Editing a minibinder against a Paenibacillus NIPSNAP domain-containing protein

The starting design is an 85-residue helical minibinder that lies across a patch of helices and loops on the target, a NIPSNAP domain-containing protein from Paenibacillus. All structures and outcomes here come from computational predictions of the interface, not from measurements.

Target sequence: MRKIFVEYKIKSDYREPYLKFMSERIAAYNGQGIRIEWLEGADQAQLFVEIWHNTSEDFYLQLKKERTEELAKPTLWEPFHVWIEGGRAKIHVWEFKQVTPSSK

Starting binder: MSALERFLRKWVREYRKWWFKANPGAEPSEFNEEEAALYLYYLYLSLKYASPGEREELIRELHRRYGMEREDVERFIEDGKLAYD

Structure prediction before any mutation:
């Protein structure tokens, strides 16, 4: 089982457009069978974490490009980087695999 | 048609011109009008909520990426204000 972890901080002036945008993106991906947990730091306002479920390695590689790189052909994520404290360089994207330790 | 829909339709046409200049060799079918409209809506919101310094940064980025002049961005903002009111 694979999970994608995305972390960034949103500039406070852009909280409203960011929340609207992410709500719409989460709903769209849910319609494709991809569930996103959307979290804000309990003690760190404007620090957000996304946990993406039901994904693949290929999906991760593409998502990482779309979220962190300036692509020649913009994607739906193009407005996102405007809202990030520190810009694209501060959007952190990782993939994790389920650890399955030997039970014997 | 709502005023917001008219605003977005106008500016999707303008954005398409800049998009193909920034993406030479792209086929006409590679331009997605629905994605462009979504982008322009959030671009307008970004410009609306931006502090003066952040607005200047965004204007500079739009010029670098798409060749948009400050006059074009100011017109986009003004048209967007009229569409919301």
């Amino acid at each position: 089982m694979r999970k994608i972890f995305v972390e960034y901080k949103i500039k406070s002036d852009y909280r409203e457009p960011y929340l609207k945008f992410m709500s719409e993106r989460i709903a769209a991906y849910n319609g494709q069978g991809i569930r996103i947990e959307w979290l804000e730091g309990a003690d760190q306002a404007q620090l957000f974490v996304e946990i993406w479920h039901n994904t693949s390695e290929d999906f991760y590689l593409q998502l990482k490009k779309e979220r962190t790189e300036e692509l020649a052909k913009p994607t739906l994520w193009e407005p996102f980087h405007v809202w990030i404290e520190g810009g694209r360089a501060k959007i952190h994207v990782w993939e994790f695999k389920q650890v399955t330790p030997s039970s014997k | 048609m709502s005023a917001l829909e008219r605003f977005l339709r106008k500016w999707v046409r303008e954005y398409r011109k800049w998009w193909f200049k920034a993406n030479p060799g792209a086929e006409p079918s590679e331009f997605n009008e629905e994605e462009a409209a979504l982008y322009l809506y959030y671009l307008y919101l970004s410009l609306k909520y931006a502090s003066p310094g952040e607005r200047e940064e965004l204007i500079r980025e739009l010029h670098r990426r798409y060749g948009m002049e400050r006059e074009d961005v100011e017109r986009f903002i003004e048209d967007g204000k009229l569409a919301y009111d």

The binder's helix 2 runs through the middle of the site, placing Y42 against target F21, P79 and W83, and Y49 against target Y14, E16 and P17. Helix 3 reaches target Y14, V82, E70 and E78, while helix 1 and the following loop meet target A72 and K73. Each step edits the incumbent, the best binder so far, and is compared with it.

1. R65F is predicted to be severely damaging. The helix 3 arginine forms a salt bridge with target E78, lies against target E70 and hydrogen-bonds to the backbone of target L71. Phenylalanine offers neither charge nor a hydrogen-bond donor to this acidic patch, which probably explains why the variant cannot be placed reliably.

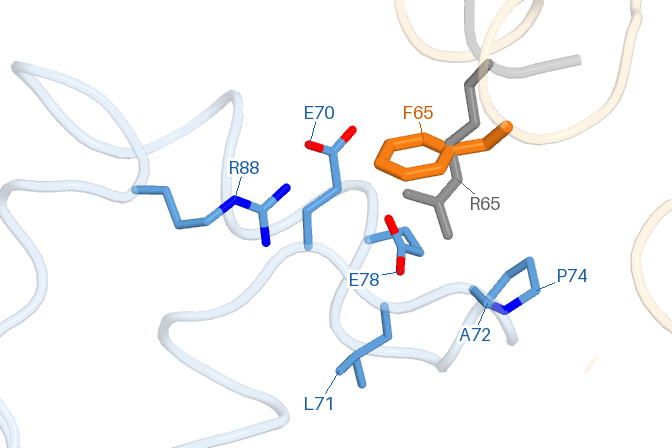
R65F near target E70, L71 and E78, with the old side chain gray, the new one orange and target residues blue. Dashes in these pictures mark polar contacts in a single prediction; the description keeps to bonds found in a majority of the models.

2. A50M is expected to reduce affinity sharply. The alanine, in the loop after helix 2, only grazes target Y14, and with methionine the binding mode becomes uncertain. There may be too little room here for a long side chain.

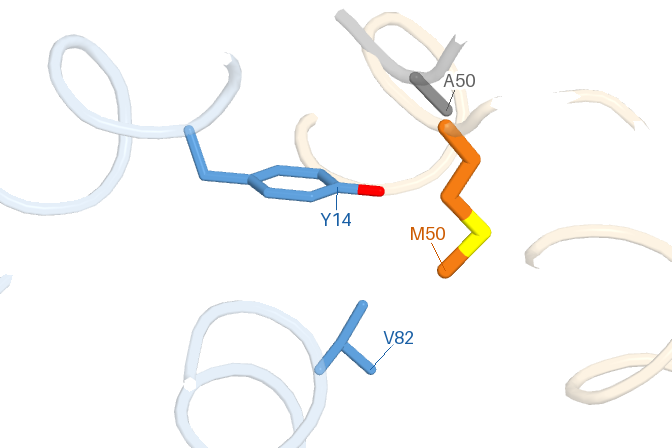
A50M beside target Y14 and V82.

3. Y49H outperforms the starting design in silico and becomes the incumbent. At the end of helix 2, histidine keeps the tyrosine's hydrogen bond to target E16 and its packing against E16 and P17, but gives up target Y14. Elsewhere, binder E61 loses its hydrogen bond to target H81, and like-charge encounters disappear between binder E61 and target E78 and between binder R65 and target R88. The smaller polar ring may let the binder settle more comfortably.

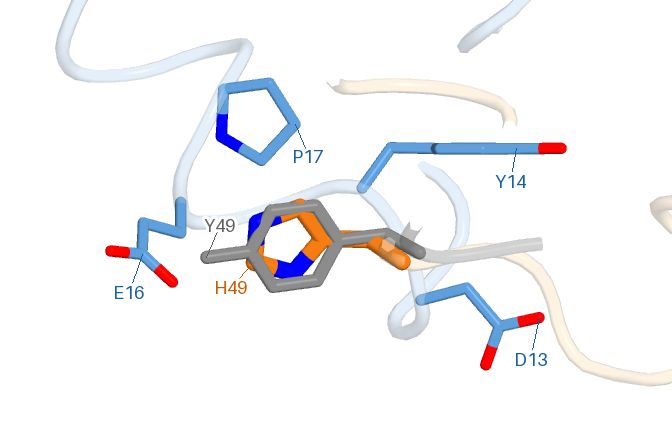
Y49H with target Y14, E16 and P17.

4. E30D/Y42Q/Y66W is predicted to bind far more weakly, and no dependable complex emerges. In the incumbent, loop residue E30 pairs with target K73, and Y66 on helix 3 skims target P74 and E78. Binder Y42 nestles among target K20, F21, P79 and W83, hydrogen-bonding to E24 and the F21 backbone. Losing that ring is the likeliest cause, though the edits are not separated.

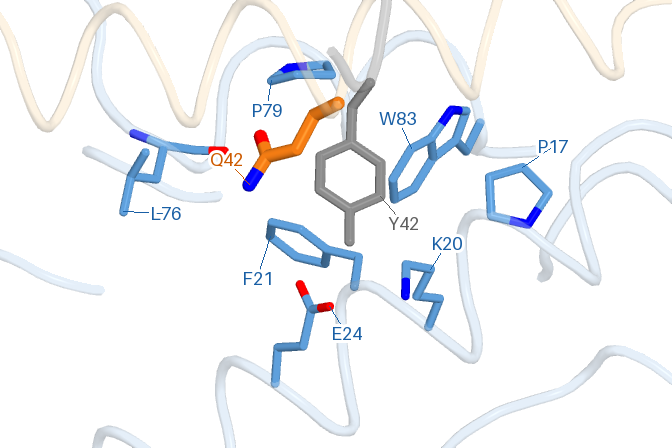
Y42Q among target K20, F21, E24, P79 and W83.

5. E54D is predicted to be tolerated, with no real gain, so the incumbent stays. On helix 3, aspartate preserves the salt bridge to target K11 and trades packing against target Y14 for a hydrogen bond to it. Binder Y42 loses its bond to the target F21 backbone. Either acid apparently serves the lysine.

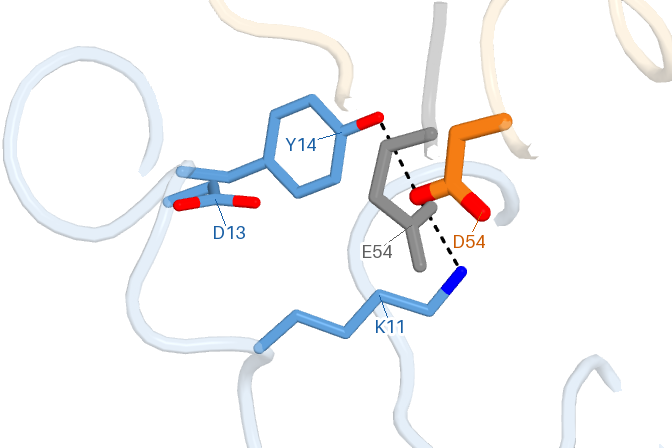
E54D near target K11, D13 and Y14.

6. L38E is expected to enhance affinity and is carried forward. The helix 2 leucine rests against target L76, whereas glutamate forms a salt bridge with target R25. That pairing seems to outweigh both the lost hydrophobic contact and the nearby negative charge of target E24.

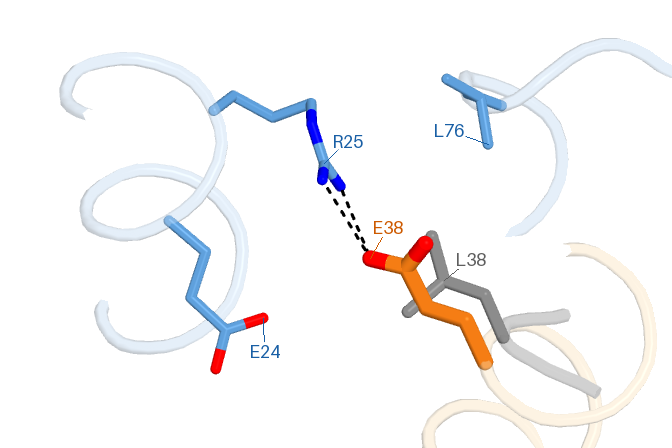
L38E with target E24, R25 and L76.

7. E54D, now on the incumbent carrying E38, again leaves predicted affinity about level and is not kept. Aspartate pairs with target K11 and hydrogen-bonds to target Y14 as before. Binder H49 gains contact with target Y14, but binder S51 loses its hydrogen bonds to target D13, and binder R65 sits near the like-charged target R88. These shifts may cancel out.

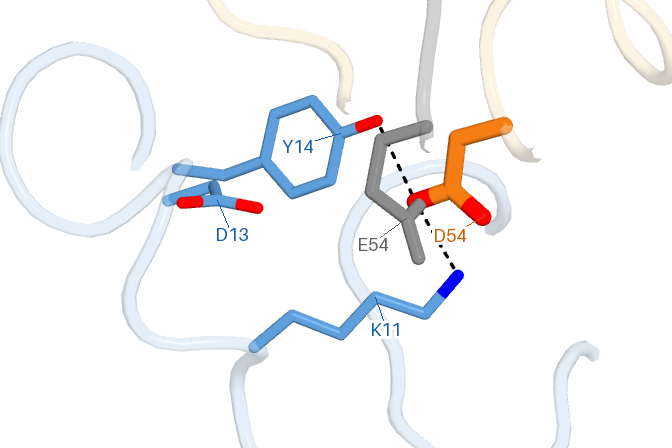
E54D alongside target K11, D13 and Y14.

8. N32D makes no appreciable difference in silico and is dropped. Neither asparagine nor aspartate at this loop position touches the target consistently, so the added charge has no obvious partner.

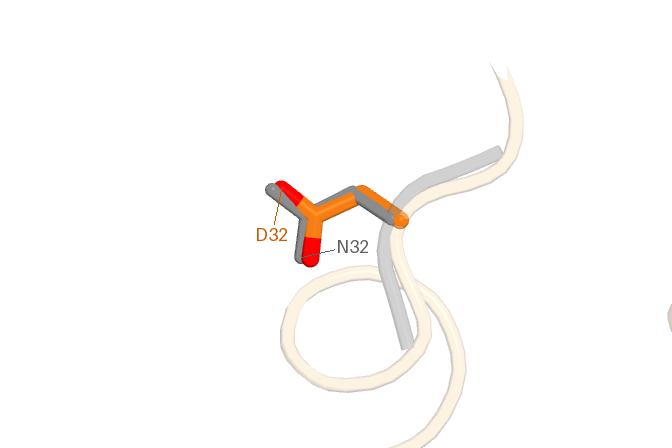
N32D, with no target residue close enough to draw.

9. E30D/E38R/H49N underperforms the incumbent in silico. The shorter D30 loses the salt bridge to target K73, and R38 pairs with target E24 instead of R25. Binder N49 only brushes target D13, E16 and P17, without histidine's hydrogen bond. Binder Y66 gains contact with target E78. The looser contacts at 30 and 49 are plausible causes, but no single edit can be blamed.

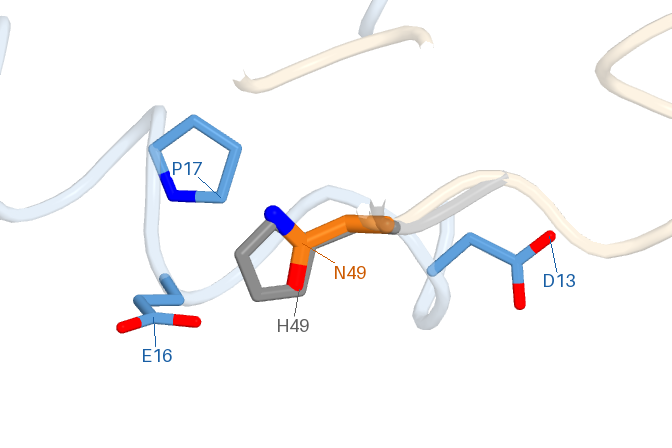
H49N near target D13, E16 and P17.

10. Y41V/Y42L/R65K is expected to reduce affinity drastically, leaving the binder without a credible placement. It removes the Y41 ring from target K20 and the Y42 ring and hydroxyl from the center of the site. Lysine at 65 keeps the charge, but may not reproduce arginine's simultaneous bonds to target E70, E78 and the L71 backbone. The individual costs are unknown.

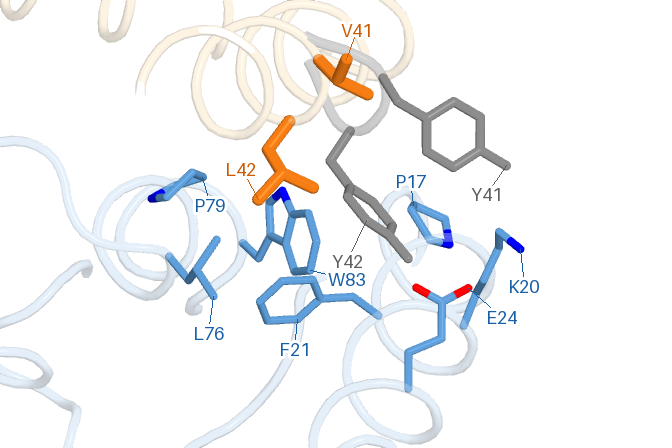
Y42L and Y41V with target K20, F21, E24, P79 and W83.

11. S46M is predicted to be highly damaging. This helix 2 serine hydrogen-bonds to target W83, and the methionine variant yields no trustworthy complex. Methionine likely both forfeits the bond and crowds a closely fitted spot.

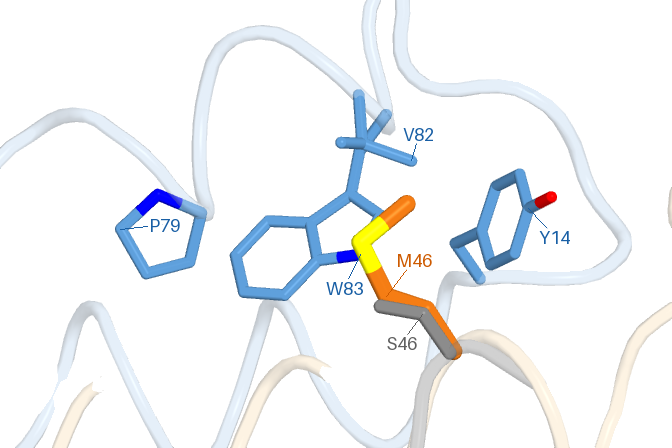
S46M laid onto the earlier design's pose, near target Y14, P79, V82 and W83.

12. Y15I/L45F/R64K underperforms badly in silico. In the incumbent, Y15 on helix 1 grazes target P74, L45 on helix 2 sits against target P17, and R64 on helix 3 pairs with target E70. Phenylalanine might be too bulky against the proline, but with several edits and an unresolved binding mode, that is a guess.

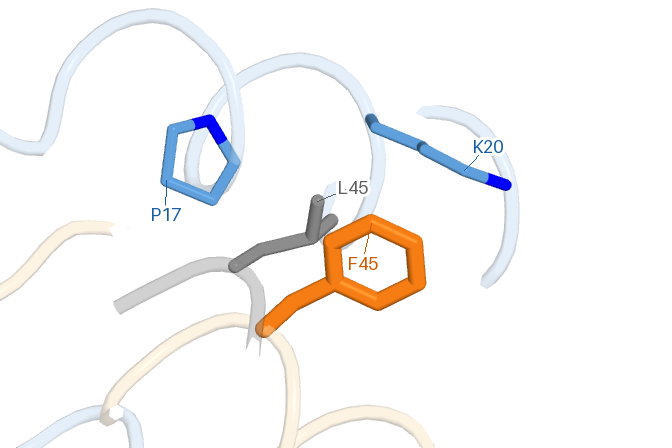
L45F beside target P17 and K20.

13. Y41F is predicted to bind more weakly. Both rings lie against target K20 from helix 2, so the contacts do not explain the loss. The hydroxyl may simply suit the polar surroundings of a lysine.

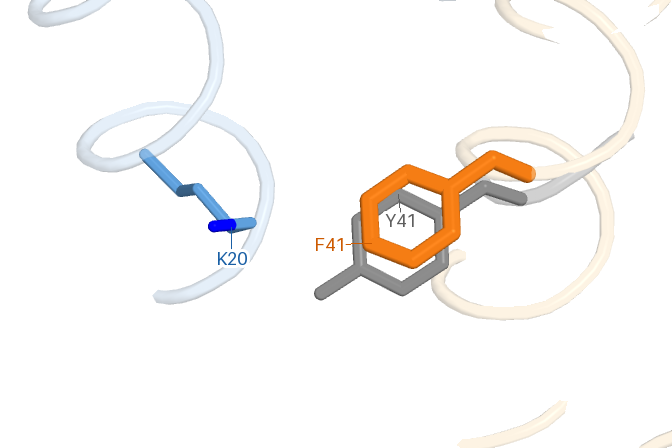
Y41F next to target K20.

14. A50N is expected to reduce affinity. The alanine now sits against target Y14, and asparagine keeps that contact while adding a hydrogen bond to it. Taken with A50M, this suggests that small size matters more here than an extra polar interaction.

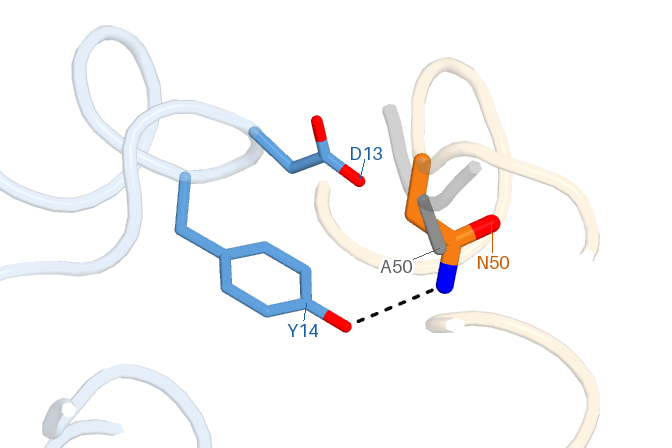
A50N near target D13 and Y14.

15. E54D/E61W/E74L is predicted to be advantageous, and all three edits enter the incumbent. On helix 3, W61 replaces a like-charge encounter with target E70 by a hydrogen bond, and leans against target E78. Binder D54 engages target K11 and Y14 as before, while position 74 on helix 4 stays out of steady contact. Binder Y39 gains a hydrogen bond to target E78, H49 meets target Y14, and S51 lets go of target D13. Since E54D alone is neutral, E61W is the likeliest contributor, though it is never tested alone.

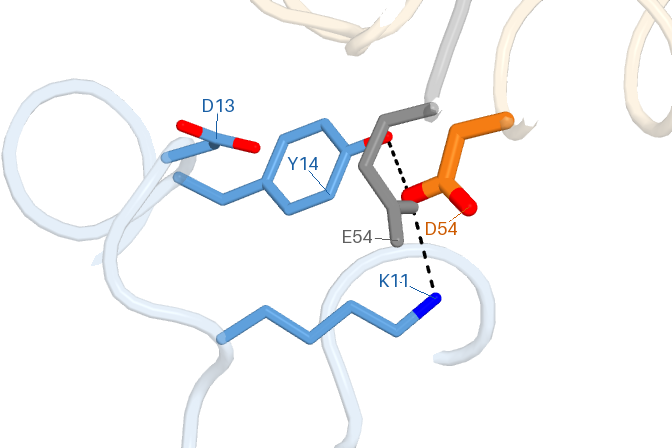
E54D with target K11, D13 and Y14.

16. L58G is predicted to bind more weakly. The helix 3 leucine covers target V82, which glycine cannot reach. Binder S46 gains a bond to the target P79 backbone, but Y42 loses its bond to the target F21 backbone and A50 leaves target Y14. Lost hydrophobic packing, perhaps with a floppier helix, would account for the decline.

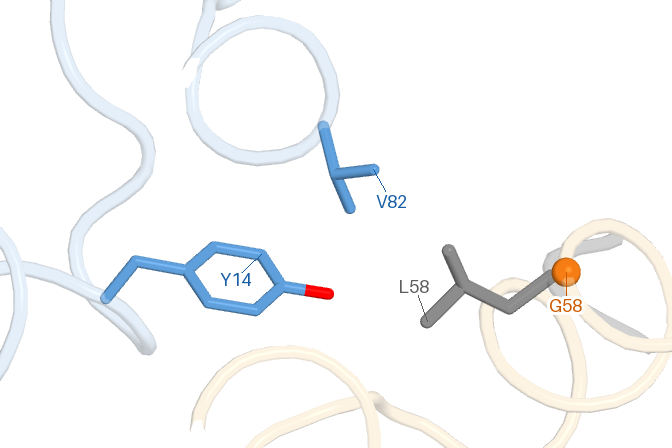
L58G near target Y14 and V82.

17. Y39L/L58I outperforms the incumbent in silico and replaces it. On helix 2, L39 stays against target E78 and P79 but gives up the tyrosine's hydrogen bond to E78 and its contact with target P74. Binder I58 still covers target V82. Around them, binder W18, N23 and L43 gain packing with target P74, A72 and P79, respectively. Binder W19 and Y66 leave target P74, and N23 loses a bond to the target K73 backbone. The gain may come from this repacking, with neither edit isolated.

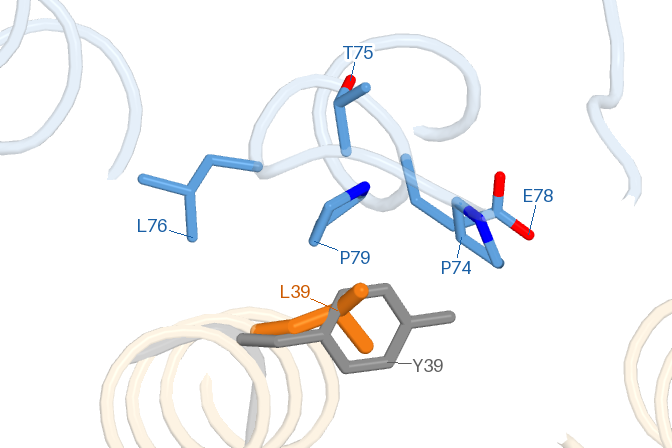
Y39L with target P74, L76, E78 and P79.

18. E57D is predicted to be tolerated without benefit, so the incumbent stands. The helix 3 glutamate only just reaches target K11, and aspartate makes no lasting contact. Binder W61 picks up target H81 while L39 and Y42 slip off target P79, with little net effect.

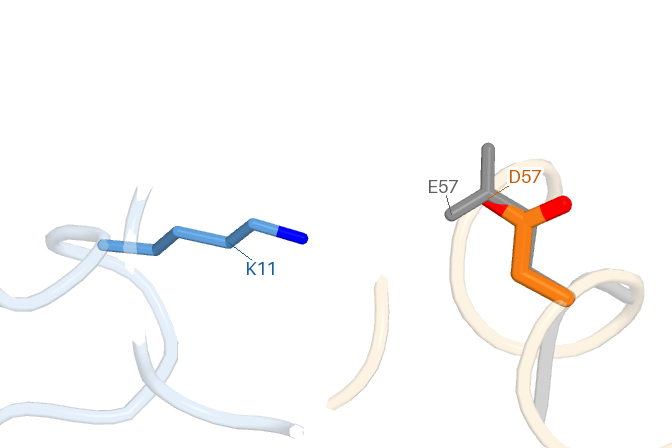
E57D near target K11.

The overall best comes from step 17 and carries L38E/Y39L/Y49H/E54D/L58I/E61W/E74L. It is predicted to bind far more tightly than the start, with a confidently modelled interface in which binder E38 touches target L76 as well as pairing with R25.

Final binder: MSALERFLRKWVREYRKWWFKANPGAEPSEFNEEEAAELLYYLYLSLKHASPGDREEIIRWLHRRYGMEREDVLRFIEDGKLAYD

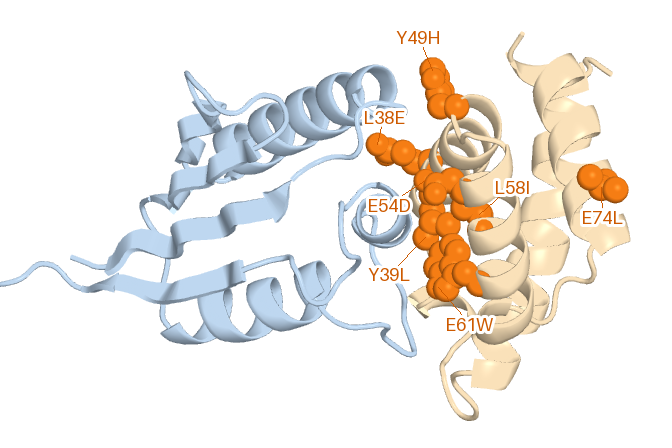
The final complex, with the target pale blue, the binder pale orange and side chains that differ from the start as orange spheres.

The predictions favor a binder built around Y42 against target F21, P79, W83 and E24, a small hydrogen-bonding S46 at target W83, and R65 at the acidic E70/E78 patch. The case for Y42 rests on its contacts and on combined edits. Around that core, they favor binder tyrosine at 41 against target K20, histidine at 49 by target E16 and P17, alanine at 50 by target Y14, and leucine or isoleucine at 58 over target V82. The binder's charges do well as glutamate at 38 for target R25, either acid at 54 for target K11, and probably glutamate at 30 for target K73. Binder L39 and W61 suit the surface around target E78, though both arrive alongside other edits. The predictions argue against enlarging binder positions 46 or 50, stripping the side chain from 58, removing the hydroxyl at 41, or putting a nonpolar ring in place of R65.